How can a small protein cover nonpolar side chains that lie among charged ones? The site considered here, on PRELI domain-containing protein 1, mitochondrial-like, from Lingula unguis, poses this problem: its helices and strands place tryptophan, isoleucine, leucine and valine beside lysine, arginine and acidic groups, which are costly to strip of water. All structures and binding effects described here are computed, and none is measured.

The target sequence is: MKYTSLTATFPYAWEDFIKAFWKMFPNPYNPQVVVEDVLERNIQDGKLYTKRILVKSFANFPKWVETLLRGATRTCVIEESIVDVENRTFVTYVRNITQTAVVVEERCTYKSSTTSNSETECDRQAWATSGLWGVAAALETVAMREFVKDTELTNKGLLLTLQTLHGRT

The starting design, a 70-residue minibinder, is: MDRLEKIRKKLKKRFPKYFSEDDFEDDNYIYFSFFDKDGILFSLTINGKPFTDKDFKVLDFLYNIFGDPR

Computed backbone of the complex, before any changes:
Amino acid sequence: MKYTSLTATFPYAWEDFIKAFWKMFPNPYNPQVVVEDVLERNIQDGKLYTKRILVKSFANFPKWVETLLRGATRTCVIEESIVDVENRTFVTYVRNITQTAVVVEERCTYKSSTTSNSETECDRQAWATSGLWGVAAALETVAMREFVKDTELTNKGLLLTLQTLHGRT
Amino acid sequence: MDRLEKIRKKLKKRFPKYFSEDDFEDDNYIYFSFFDKDGILFSLTINGKPFTDKDFKVLDFLYNIFGDPR
Repeated sequence: MKYTSLTATFPYAWEDFIKAFWKMFPNPYNPQVVVEDVLERNIQDGKLYTKRILVKSFANFPKWVETLLRGATRTCVIEESIVDVENRTFVTYVRNITQTAVVVEERCTYKSSTTSNSETECDRQAWATSGLWGVAAALETVAMREFVKDTELTNKGLLLTLQTLHGRT
Repeated sequence: MDRLEKIRKKLKKRFPKYFSEDDFEDDNYIYFSFFDKDGILFSLTINGKPFTDKDFKVLDFLYNIFGDPR
């Protein structure tokens, strides 16, 4: 199992960030996201529960990884999330449901900054786990590296969407 | 007038394609779908309990996010 923890701050209020989060696809930084679809959304006890599917197309795996994936070019991920409007917190949990030779799990918390209500803080944790005998550690390392690259692109897409919706100058 | 019906009317008036005739409610649930001009964006289910002020704040939040056509 491989683990990473990443933090980021976005210079936008929490409500503006949440709007951009759900409106960001498609955008020029995330051409790999070929499908985005909200599967269900429920209100319970003052919270908004959302389940979303993303289909991502990736092309630049090492050859030994491509062989293990049998040439598959698409990964489906499920995103489950909770918006707590009263406490202004947004929690997401993401995992791949295809290409499960390695599973990458992600938990994010998005909240208003404690030092500024015009900023949103992101606390991101991720785990890569493989059960494939003999190659698990190598596959987990490749998956975690691709996760970090995808996170950087996602953050760029979010920033572009925030700038487009809210005009940061 | 029912508080949820007031919200439904506001959403329907501002975004007439967000509601369909398939919206329904039963004794424990309120169900309705948001549609945009390109089709169904998502379905919304409100579960199980007397609908509270906190639940209406979530609907107001959703209206604010999806209700601005700009």

The binder meets the target through its second strand and second helix. Each variant edits the binder and is compared with the reference, the best design so far, initially the starting design.

## Variant 1

Lys17→Asp + Phe24→Val changes two loop residues with no stable target contact. The variant scores level with the reference and is set aside. Neither replacement engages the target, which probably explains the indifference.

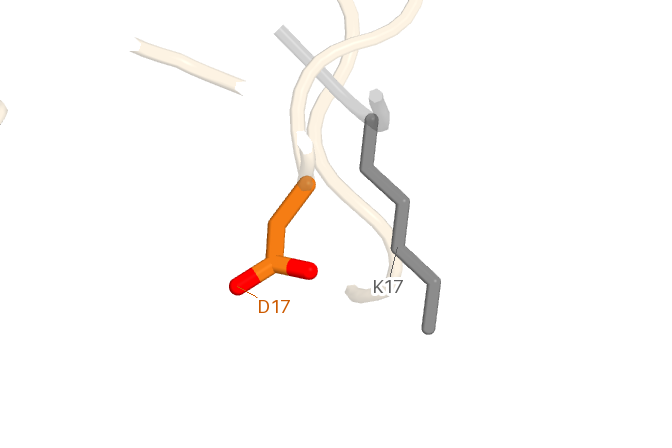
Lys17→Asp, with the old side chain gray and the new one orange; target residues, blue in other close-ups, are too distant to appear. Only one of the repeated predictions is pictured each time, with dashes for its possible hydrogen bonds; a bond that most other predictions lack is treated as absent in the text.

## Variant 2

Lys54→Gln + Asp68→Glu alters a second-helix lysine that forms a salt bridge with target Glu86, and a loop residue without a steady partner. The result is a tie, so the reference stays. Gln54 hydrogen-bonds to target Glu86, suggesting that a neutral polar group can substitute for the charge.

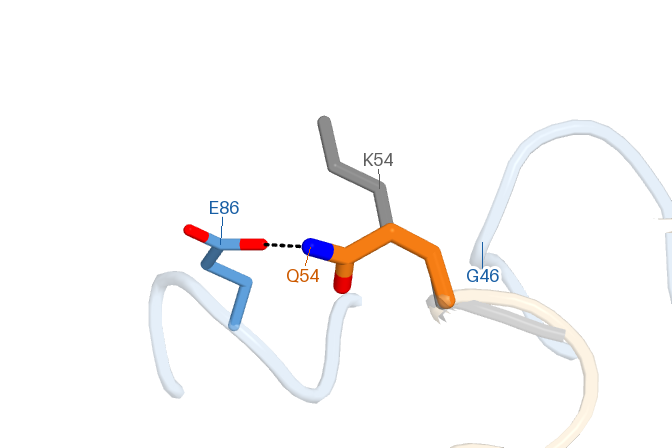
Lys54→Gln beside target Gly46 and Glu86.

## Variant 3

Tyr29→Ile replaces a loop aromatic that has no lasting contact with the target. It scores about even with the reference and is not kept. The model cannot place this variant reliably, so contacts offer no explanation.

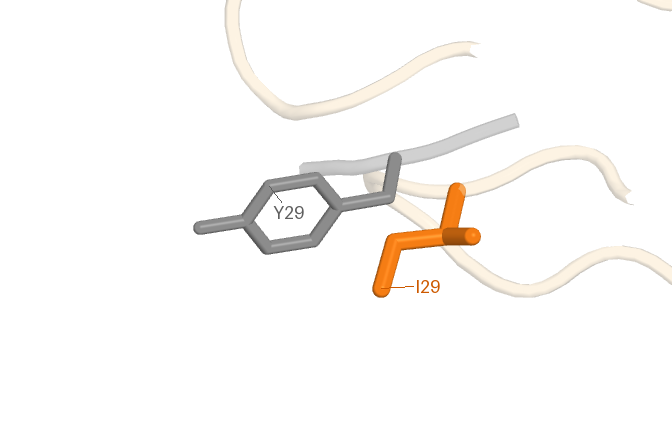
Tyr29→Ile, with no target residue near enough to draw.

## Variant 4

Asp55→Lys + Ile65→Ala edits the second helix. Asp55 rests against target Ile43 and hydrogen-bonds to the backbone of target Asp45 and Gly46. Ile65 lies against target Lys19 and Trp22, while its backbone bonds to target Lys23. The pair scores below the reference. Its placement is uncertain, and either edit could be responsible.

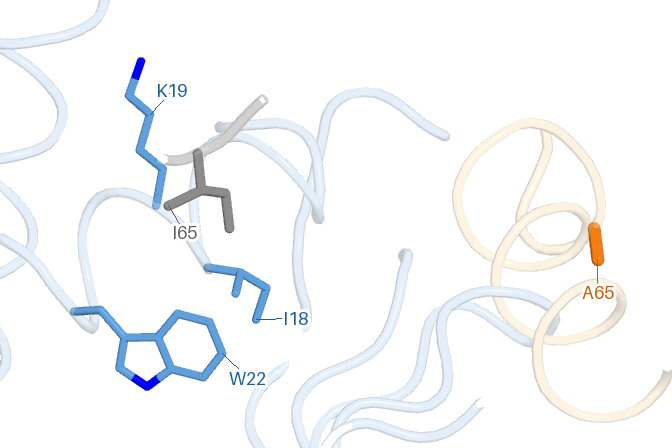
Ile65→Ala, overlaid on the earlier pose, with target Ile18, Lys19 and Trp22.

## Variant 5

Asp55→Lys alone replaces the carboxylate that bonds to target Asp45 and Gly46. This too scores below the reference, with no dependable pose. Aspartate can accept hydrogen bonds from backbone NH groups, whereas the lysine side chain cannot, a likely reason for the decline.

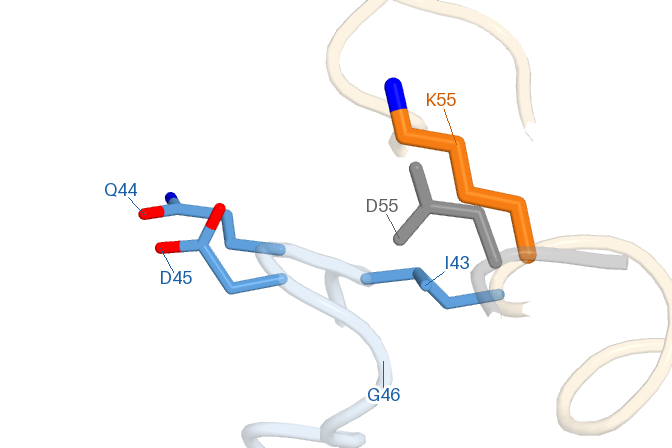
Asp55→Lys beside target Ile43, Gln44, Asp45 and Gly46.

## Variant 6

Phe66→Val + Asp68→Leu shrinks a second-helix residue lying against target Arg41 and makes a noncontacting loop residue nonpolar. The variant roughly matches the reference, which is retained. Val66 only grazes target Lys23 and Arg41, and Leu68 finds no partner. Binder Asn47 now meets target Gln44, and binder Leu62 meets target Arg41, perhaps compensating for the missing ring.

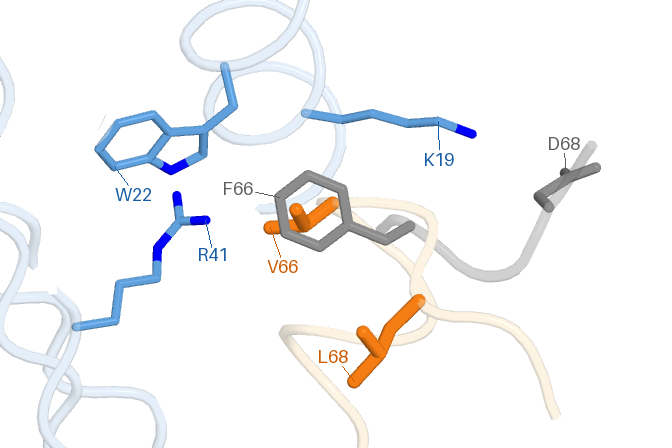
Phe66→Val + Asp68→Leu with target Lys19, Trp22 and Arg41.

## Variant 7

Phe61→Ala + Leu62→Tyr changes neighbors in the second helix. Phe61 sits among target Trp14, Ile18, Val83 and Val85, and Leu62 touches target Ile43 and Leu48. Together the edits score below the reference, leaving the pose unresolved. Alanine may leave nonpolar surface uncovered, or tyrosine may crowd its site; the effects cannot be separated.

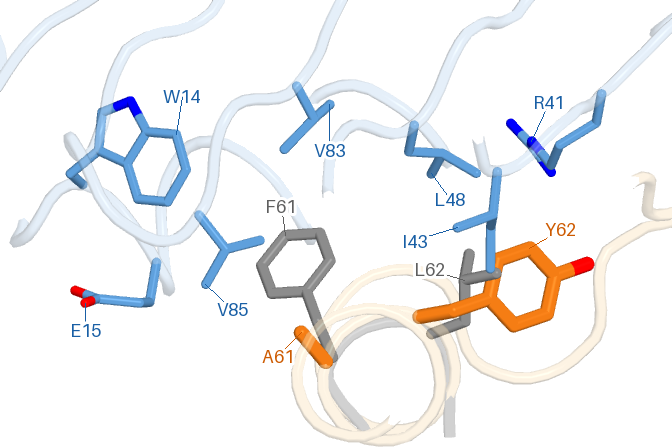
Phe61→Ala + Leu62→Tyr among target residues including Trp14, Ile43, Leu48, Val83 and Val85.

## Variant 8

Lys57→Arg exchanges a second-helix residue that just brushes target Val85. The outcome is essentially unchanged, and the edit is dropped. Arginine keeps both the charge and the glancing contact, as might be expected at the rim of an interface.

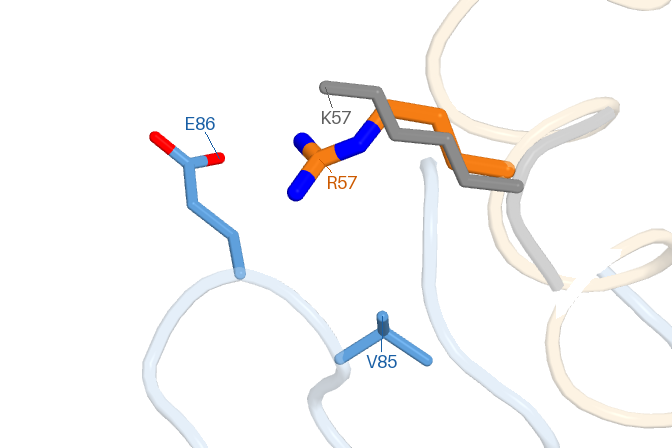
Lys57→Arg near target Val85 and Glu86.

## Variant 9

Asp55→Asn + Ile65→Phe alters the aspartate bonded to the target backbone and the isoleucine against target Lys19 and Trp22. The variant scores below the reference and cannot be positioned with confidence. An amide is a weaker acceptor than a carboxylate, and phenylalanine is bulkier than isoleucine, so either change might disturb the fit.

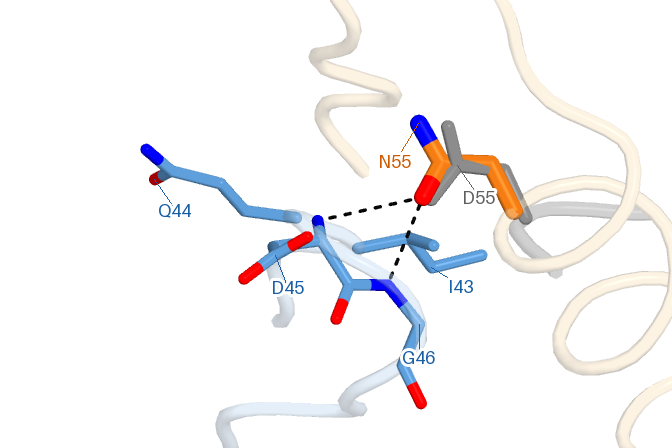
Asp55→Asn with target Ile43, Gln44, Asp45 and Gly46.

## Variant 10

Ser43→Pro changes a second-strand residue in marginal contact with target Arg41. It scores above the reference and takes its place. Pro43 makes a backbone-to-backbone hydrogen bond with target Arg41. Proline has no backbone NH, so its carbonyl must be the acceptor, and its ring may help by holding the chain in a suitable shape.

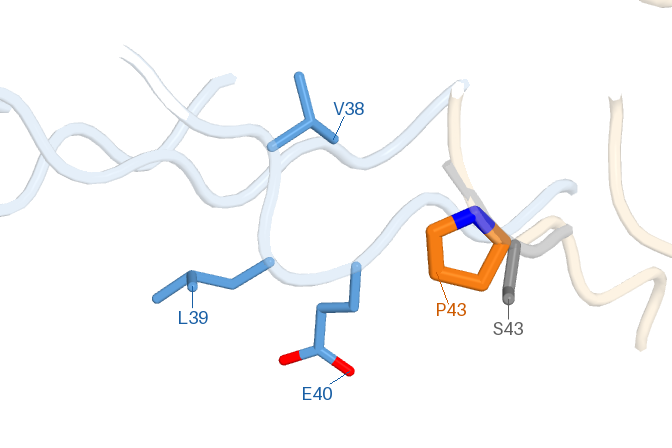
Ser43→Pro beside target Val38, Leu39 and Glu40.

## Variant 11

Phe35→Glu puts a charge in the first strand, where the phenylalanine has no steady target contact. Scoring far above the reference, this variant is carried forward with Pro43.

Glu35 makes no steady contact either, but the interface shifts. Binder Asp36 gains a salt bridge with target Lys23, and binder Phe42 leaves target Val38 for target Trp22 and Leu48. Binder Phe66 loses target Trp22, and the backbone pairing of binder Pro43 lapses. The benefit thus appears indirect, perhaps through a reseating of the strands.

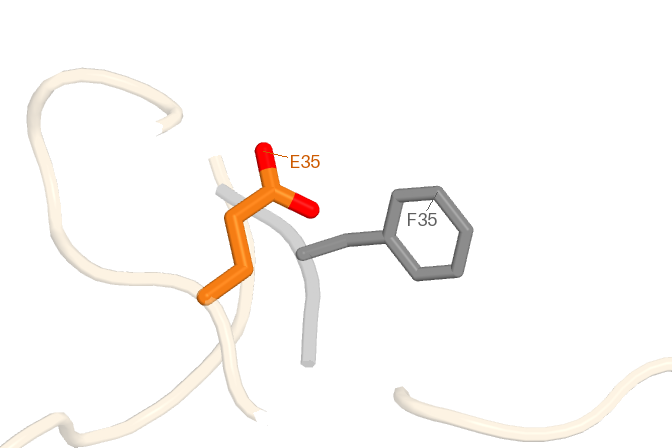
Phe35→Glu, with the old binder overlaid on the new pose and no target residue in range.

## Variant 12

Leu4→Ile + Ile40→Thr edits the first helix and second strand, at positions without stable target contacts. The pair scores above the reference, and both edits are kept. Ile4 still has no partner, while Thr40 lightly touches target Lys23. Binder Asp36 adds a salt bridge to target Lys19 and settles against target Lys23, and binder Phe66 reaches target Lys19. Closer engagement of these lysines may explain the gain, though neither edit can be credited alone.

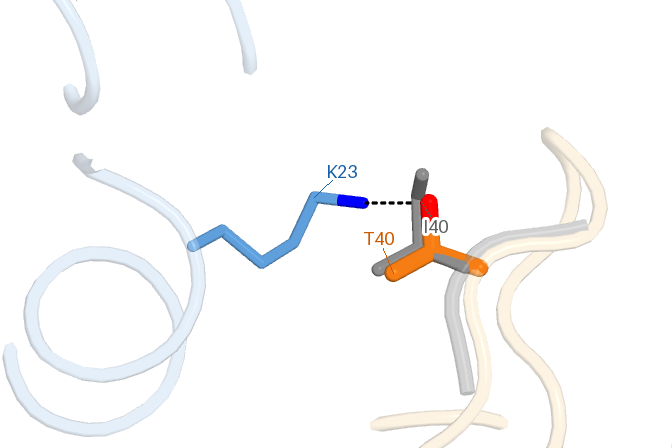
Ile40→Thr beside target Lys23.

## Variant 13

Tyr29→Ile recurs in the current reference, where the loop tyrosine still lacks a steady target contact. This time it scores far below. Ile29 has no partner, but binder Asp36 loses its bridge to target Lys19 and its packing against target Lys23, and binder Phe42 leaves target Trp22. Binder Leu44 instead meets target Ile43, and binder Thr45 bonds to target Asn42 and Ile43. The tyrosine may support the newer arrangement from a distance: an edit tolerated in one background can be costly in another.

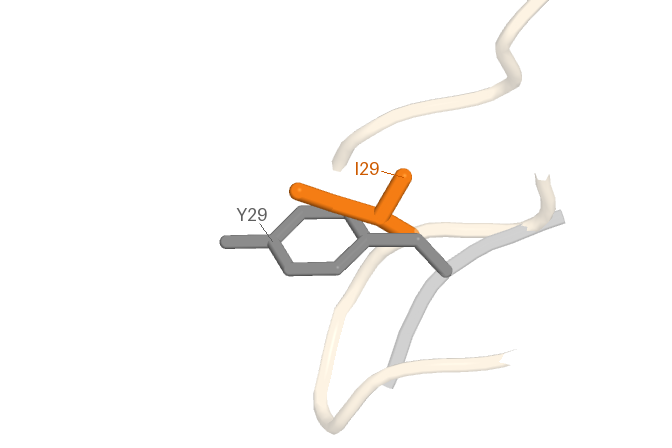
Tyr29→Ile, with the old binder overlaid on the new pose and no target residue nearby.

## Variant 14

Ile46→Val shortens a second-strand residue that touches target Ile43 in the starting design but has no steady contact in the reference. The variant scores far below the reference. Val46 has no partner either, and binder Leu44 gains contact with target Ile43. These contacts do not explain the loss.

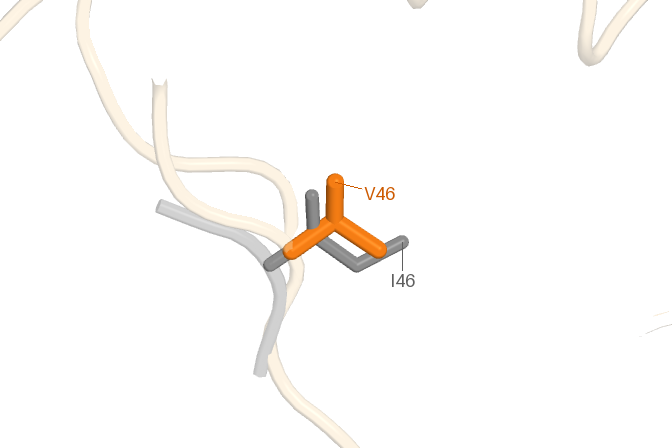
Ile46→Val, with no target residue within drawing distance.

## Variant 15

Pro43→Tyr replaces the proline, whose backbone hydrogen-bonds to target Arg41 in the reference. The edit scores far below. Tyr43 merely skims that arginine, binder Asp36 loses its bridge to target Lys19 and its packing against target Lys23, and binder Phe42 parts from target Trp22. Since proline outperforms both serine and tyrosine, backbone restraint probably matters more here than size.

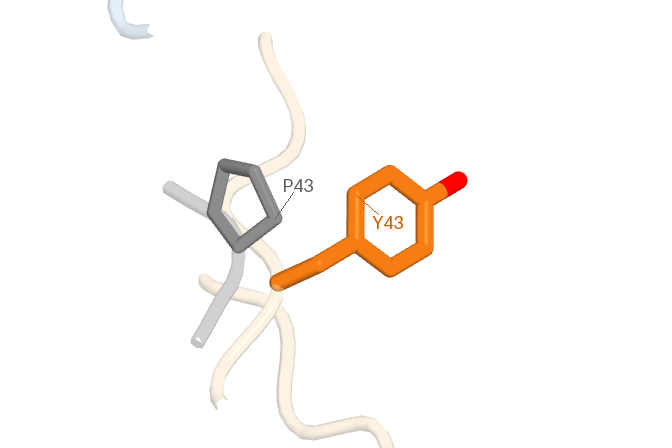
Pro43→Tyr, with the old binder overlaid on the new pose and no target residue close enough to show.

## Variant 16

Asp55→Leu + Ile65→Leu changes the helix residues that contact target Ile43, Asp45 and Gly46 at one end and target Lys19 at the other. The combination scores far below the reference, and no reliable pose emerges. Leucine's side chain cannot accept hydrogen bonds, which fits the other losses at binder position 55, although Leu65 may contribute.

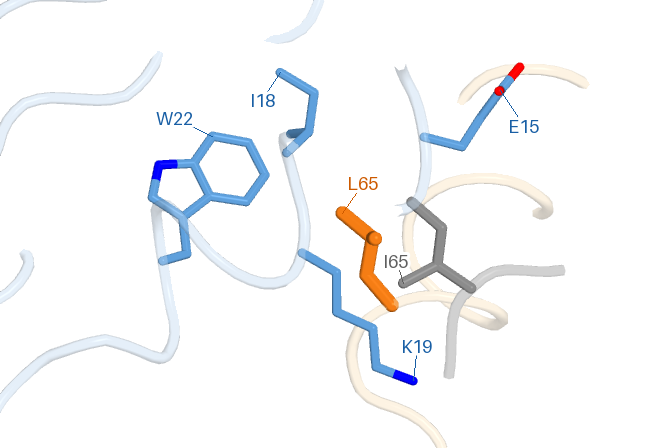
Ile65→Leu with target Glu15, Ile18, Lys19 and Trp22.

## Variant 17

Phe42→Arg + Lys54→Glu replaces the strand ring nestled against target Trp22, Arg41 and Leu48, and the helix lysine now lying along target Asp45 and Gly46. This variant scores far below the reference, with its placement in doubt. Repulsion is plausible for either edit: binder Arg42 would approach target Arg41, and binder Glu54 would approach target Asp45.

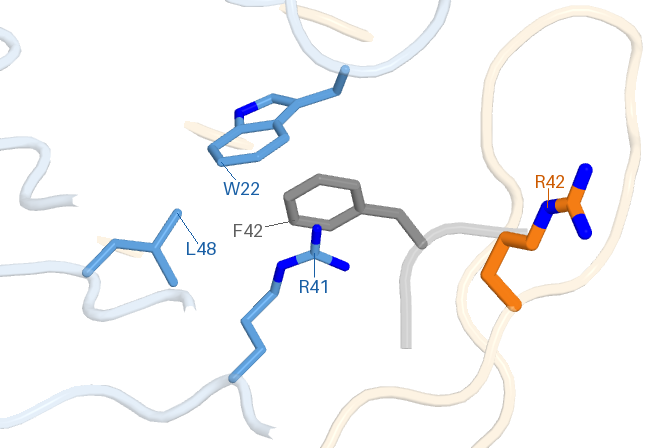
Phe42→Arg, overlaid on the earlier pose, with target Trp22, Arg41 and Leu48.

## What the predictions favor

The best design is variant 12, carrying Leu4→Ile + Phe35→Glu + Ile40→Thr + Ser43→Pro. It scores far above the starting design, and its interface is predicted with confidence.

Its sequence is: MDRIEKIRKKLKKRFPKYFSEDDFEDDNYIYFSFEDKDGTLFPLTINGKPFTDKDFKVLDFLYNIFGDPR

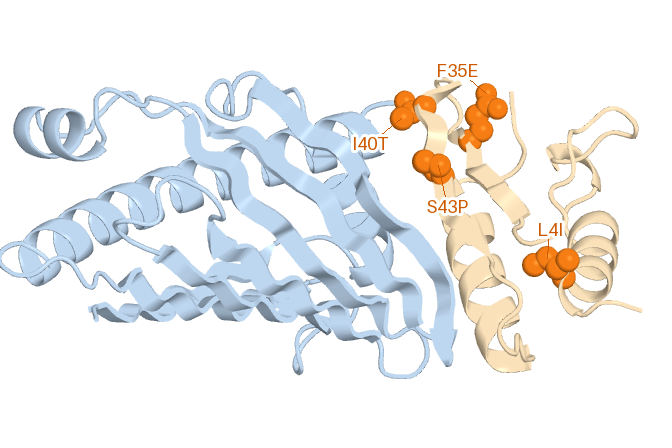
The final complex, with the target pale blue, the binder pale orange and side chains that differ from the start as orange spheres.

The predictions favor a nonpolar helix face, with binder Val58, Leu59 and Leu62 covering target Ile43 and Leu48, and binder Phe61 covering the patch around target Trp14, Ile18 and Val83. On the second strand, they favor an aromatic ring at position 42, against target Trp22 and Leu48, and proline at 43, whose backbone joins that of binder Thr45 in bonding to target Arg41. Carboxylates serve the polar border: binder Asp55 bonds to the target backbone, binder Asp36 pairs with target Lys19 and Lys23, and binder Asp38 also pairs with target Lys23.

In the binder, the clearest changes to avoid are replacing Asp55 or Pro43 and, in the final background, Tyr29→Ile and Ile46→Val. Caution at Phe42, Phe61, Leu62 and Ile65, and about an acid at 54, rests only on paired edits. Residues without target contacts cannot be assumed free to vary, since they account for some of the largest changes in predicted binding.